Client: The site on nicotinamide-nucleotide amidohydrolase PncC from Planctomycetota combines an exposed strand edge with helices bearing both greasy and charged side chains. How does an 86-residue minibinder satisfy such a mixture?

The target sequence: MIPLAQRVADRLTEQQTKIVFAESCTAGLVAATLASIPGISRWLCGSVVTYRESMKRVWLGVDEADLLRFTAVSPPVTEQMAAGVLGKTGDADLAAAITGHLGPDAPPELDGIVFVSIARRRSDGSLEIETSRHQLKTATRTDRQREAVDCLLADLLKRL

The starting binder: SDLFRPGTETVLLSASPKFYSYRAAGSDTWTARVGPTFDQFYDAARAFLDELAASPPPPGLPRSRRELVRENRARLERLRREHDAQ

Consultant: Initially it pairs its third strand with the target's edge and lays nearby residues against the helices. All structures and binding effects here are computed, not measured. Each candidate edits the parent sequence, the best binder so far, and is compared with it.

Client: Binder Ser21 hydrogen-bonds to target Glu79, while Val34 touches target Ala83 and Ile129. Is Ser21Tyr/Val34Arg predicted to bind more strongly?

Consultant: No, it appears to bind far more weakly. Tyr21 meets target Pro75 instead, and Arg34 keeps only the backbone bond to target Leu127. Lost polar and hydrophobic contacts could both matter.

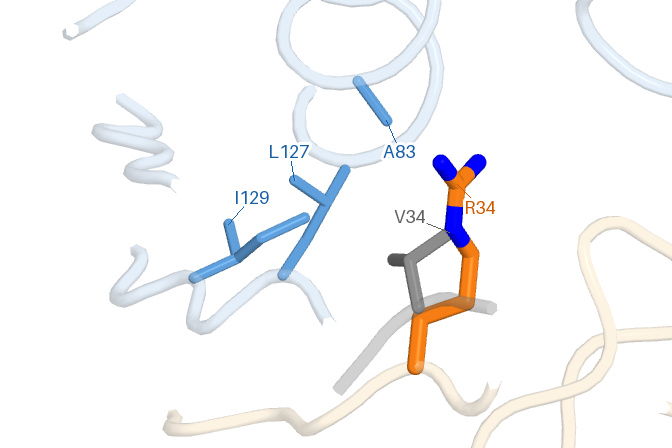
Val34Arg near target Ala83, Leu127 and Ile129, with the old side chain gray, the new orange and target residues blue. Dashes in these pictures mark polar contacts in a single prediction; a bond that most other predictions lack is treated as absent in the text.

Client: Binder Pro36 rests against target Gly125 and Ser126. Good or bad for binding: Pro36Leu?

Consultant: Neither, by prediction. Leu36 still touches Ser126, and contacts gained elsewhere may offset others lost.

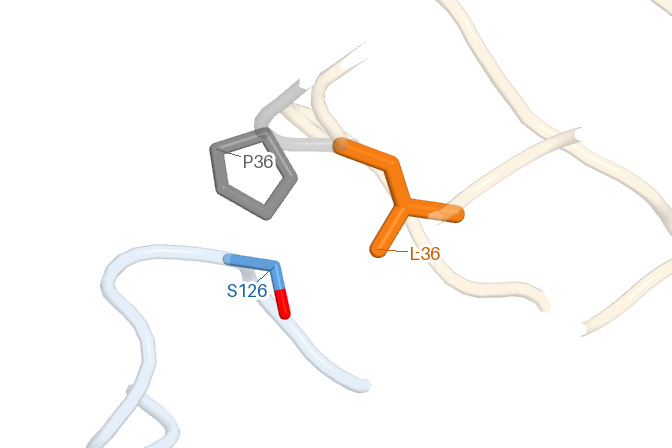
Pro36Leu beside target Ser126, with the old binder laid onto the new pose.

Client: Binder Phe19 leans on target Gln80. Is binding preserved, improved or reduced following Phe19Arg?

Consultant: Predicted to improve, so this becomes the parent sequence. Arg19 forms salt bridges with target Asp66 and Glu79; its long, positive side chain probably suits this acidic patch.

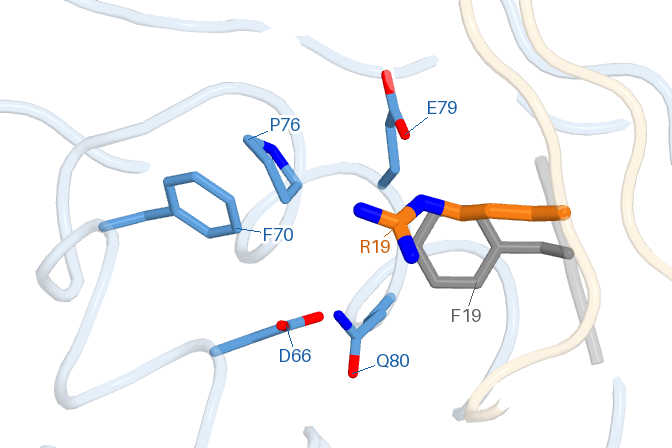
Phe19Arg among target Asp66, Glu79 and Gln80.

Client: Binder Asp28 bonds backbone to backbone with target Arg133, and Arg33 lies against target Glu128 and the like-charged Arg122. Tell me whether Asp28Pro/Arg33Tyr leaves binding better or worse.

Consultant: Worse, in the model. Pro28 retains the backbone bond, while Tyr33 touches target Ser126 instead. Removing the apparent repulsion brings no net benefit, but either edit could be responsible.

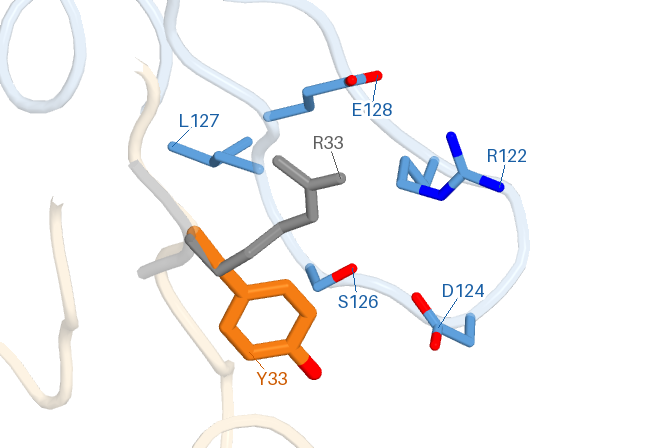
Arg33Tyr near target Arg122, Ser126 and Glu128.

Client: Binder Arg5 only grazes target Glu109. Is Arg5Lys predicted to bind more strongly?

Consultant: No, it appears comparable. Lys5 settles against Glu109, but exchanging positive side chains at this margin seems to matter little.

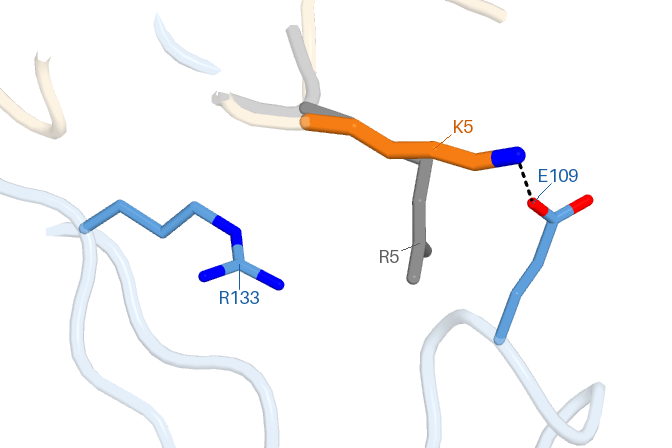
Arg5Lys near target Glu109 and Arg133.

Client: Binder Arg19 has its salt bridges, and Trp30 touches target Pro75 and bonds to target Thr131's backbone. Good or bad: Arg19His/Trp30Phe?

Consultant: Neither, as computed. Phe30 keeps those interactions, suggesting a smaller ring can serve. His19 hardly reaches target Glu79, and the contacts don't clearly explain why losing the bridges is tolerated.

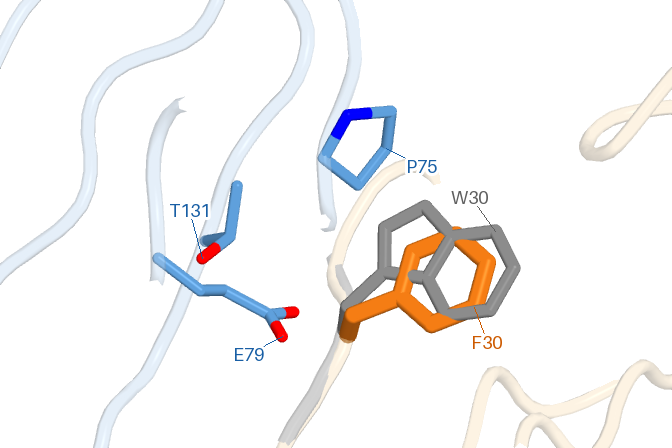
Trp30Phe beside target Pro75, Glu79 and Thr131.

Client: With binder Arg19 still bridging target Asp66 and Glu79, is binding preserved, improved or reduced following Arg19Lys?

Consultant: Predicted to be reduced. Lys19 pairs only with Glu79, perhaps lacking the reach of arginine's broad guanidinium group. Given the histidine candidate, though, salt bridges cannot be the whole explanation.

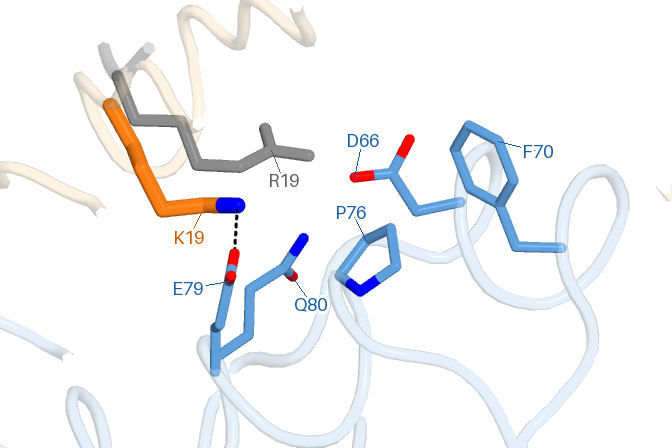
Arg19Lys near target Asp66 and Glu79.

Client: Binder Arg5 skims target Glu109, and Pro36 meets target Gly125 and Ser126. Does Arg5Leu/Pro36Asn leave binding better or worse?

Consultant: Neither; predicted binding looks about equal. Leu5 makes no lasting contact and Asn36 only brushes that target loop, so both positions seem permissive.

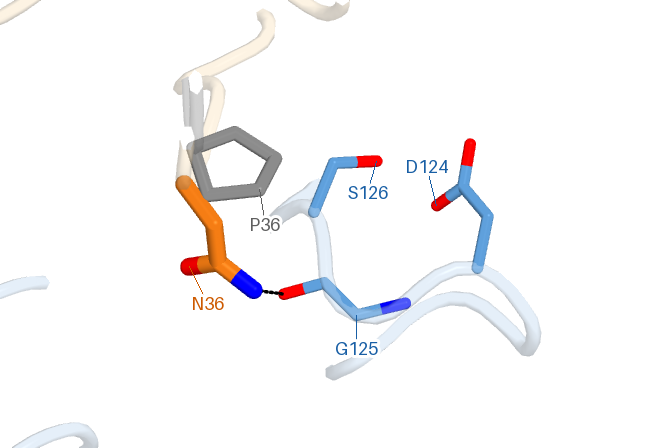
Pro36Asn beside target Asp124, Gly125 and Ser126.

Client: Binder Phe4 contacts target Phe70, Ser74, Pro75 and Pro76, while Ser21 now scarcely meets target Glu79. Is Phe4Gln/Ser21Leu predicted to bind more strongly?

Consultant: Yes, it appears to, and both edits enter the parent sequence. On the target, Gln4 hydrogen-bonds to Thr71, Arg133 and the backbones of Phe70 and Val73, and touches Ser74, Leu110 and Phe115. Leu21 covers target Pro76. Either a better fit at 4 or added hydrophobic contact at 21 could explain the gain.

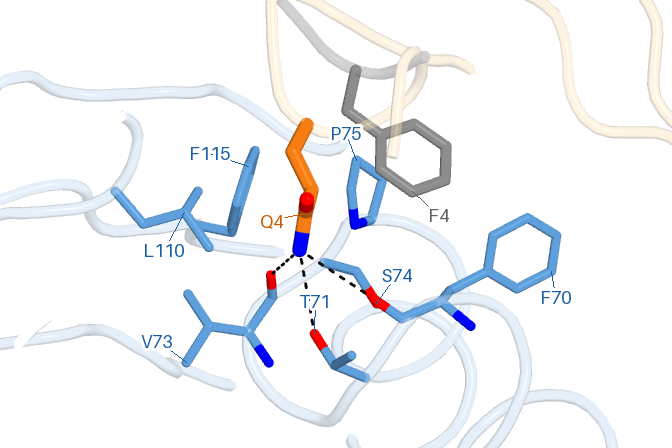
Phe4Gln among target Phe70, Thr71, Val73, Leu110 and Phe115.

Client: Binder Gly35 makes faint contact with target Ser126. Good or bad: Gly35Phe?

Consultant: Good, by prediction, and it joins the parent sequence. Phe35 lies against Ser126, and binder Arg33 gains a salt bridge to target Asp124. Replacing flexible glycine may steady the loop while covering more surface.

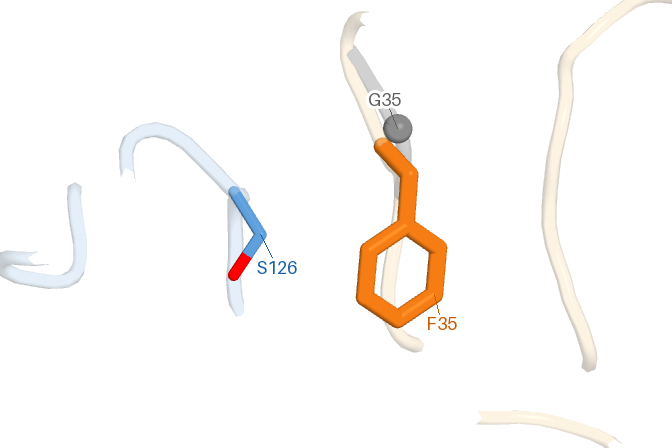
Gly35Phe beside target Ser126.

Client: Binder Ser16 grazes target Asp63, while Trp30 nestles against target Pro75, Phe115, Thr131 and Arg133. Is binding preserved, improved or reduced following Ser16Val/Trp30Arg?

Consultant: Greatly reduced, the model suggests. Val16 has no steady partner. Arg30 gains a salt bridge to target Glu79 but loses contact with Phe115 and Arg133, and binder Leu3 and Gln4 lose their hold on target Phe70. Removing the ring is the likelier cause, though it isn't isolated.

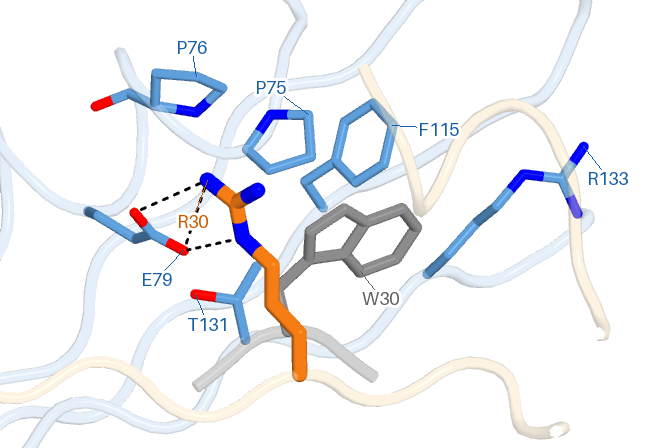
Trp30Arg among target Pro75, Glu79, Phe115 and Arg133.

Client: Back at binder Arg19, paired with target Asp66 and Glu79, tell me whether Arg19Glu leaves binding better or worse.

Consultant: Worse, as predicted binding goes. The bridges disappear and Glu19 sits near Glu79, where like charges presumably repel.

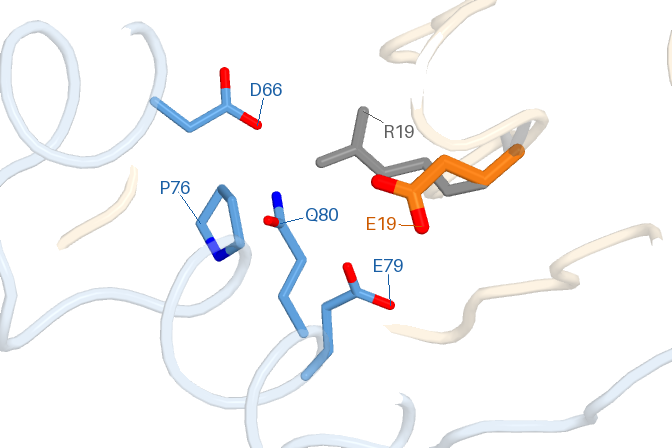
Arg19Glu near target Asp66 and Glu79.

Client: Binder Leu21 now only brushes target Pro76 and Glu79. Is Leu21Met predicted to bind more strongly?

Consultant: No, it appears comparable. Met21 reaches target Pro75 and Pro76, but either flexible hydrophobic side chain seems adequate.

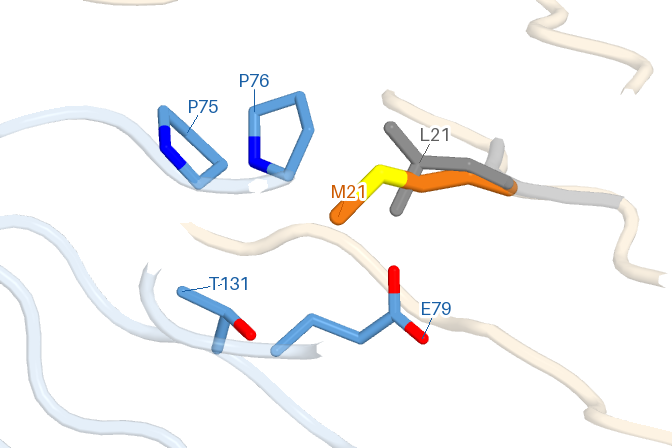
Leu21Met near target Pro75, Pro76 and Glu79.

Client: Binder Ala32 touches target Glu79 and bonds to target Ile129's backbone. Good or bad: Ala32Lys?

Consultant: Very bad, by prediction. Lys32 keeps the backbone bond and forms a salt bridge with Glu79, yet binder Leu3 loses target Phe70 and Pro76, and Gln4 its bond to Phe70. A long side chain here probably pushes the partners out of their fit.

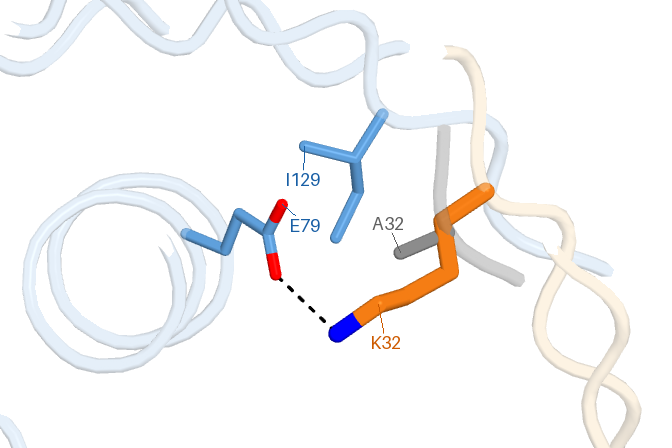
Ala32Lys beside target Glu79 and Ile129.

Client: Binder Asp28 now has both a backbone bond and a salt bridge with target Arg133. Is binding preserved, improved or reduced following Asp28Thr?

Consultant: Preserved, in the model. Thr28 keeps only the backbone bond, so the salt bridge seems dispensable.

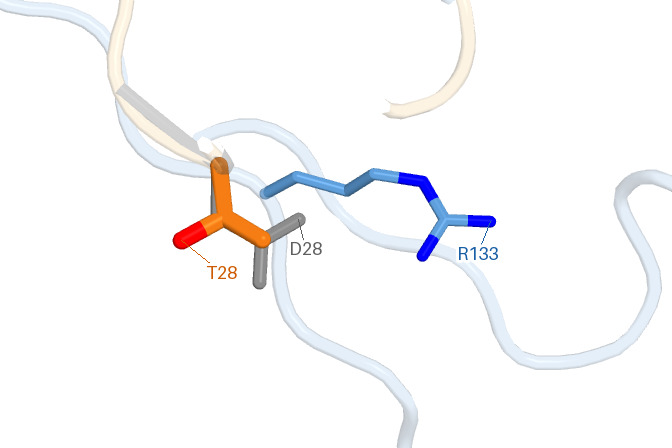
Asp28Thr beside target Arg133.

Client: Binder Gln4 hydrogen-bonds to target Phe70, Thr71, Val73 and Arg133. Does Gln4Met leave binding better or worse?

Consultant: Neither; computed binding looks about equal. Met4 gives up those bonds and rests against target Pro75 and Phe115. Hydrophobic contact may compensate, so the polar network looks optional.

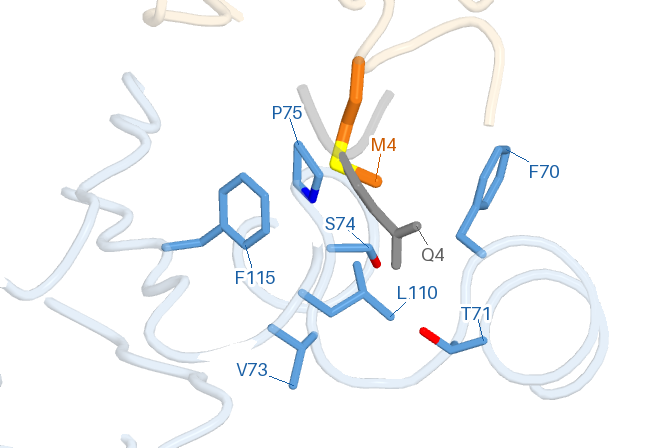
Gln4Met among target Phe70, Thr71, Pro75 and Phe115.

Client: Which design is best overall?

Consultant: The one carrying Phe4Gln/Phe19Arg/Ser21Leu/Gly35Phe, which is predicted to bind far better than the start, with a confidently modelled interface.

Its sequence: SDLQRPGTETVLLSASPKRYLYRAAGSDTWTARVFPTFDQFYDAARAFLDELAASPPPPGLPRSRRELVRENRARLERLRREHDAQ

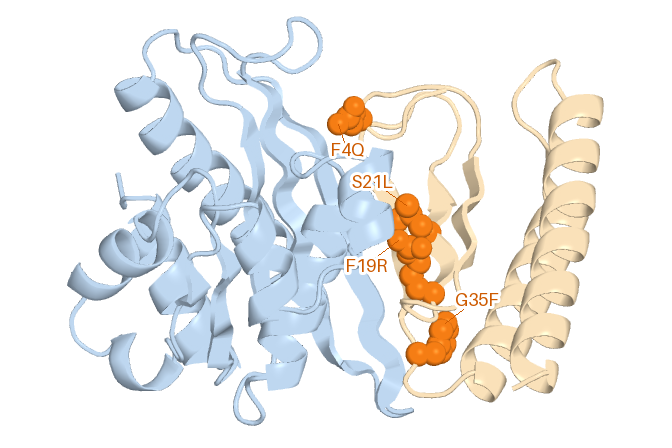
The whole final complex, with the target pale blue, the binder pale orange and side chains that differ from the start as orange spheres.

Client: What does this target want from a binder?

Consultant: The predictions favor backbone pairing of binder positions 28, 30, 32 and 34 with target Arg133, Thr131, Ile129 and Leu127. Along that strand, they favor an aromatic ring at 30 against target Pro75 and small alanine at 32, with phenylalanine at 35 against target Ser126. Facing the helices, arginine at 19 suits target Asp66 and Glu79, glutamine or methionine serves at 4, and leucine or methionine at 21. Binder positions 5 and 36 look tolerant, and 28 needs no charge.

They disfavor lysine or glutamate at 19 and lysine at 32. Arginine at 30 or 34, tyrosine at 21 or 33, proline at 28 and valine at 16 are suspect only as parts of paired edits. Above all, they warn against gaining a salt bridge to target Glu79 at the expense of the surrounding fit.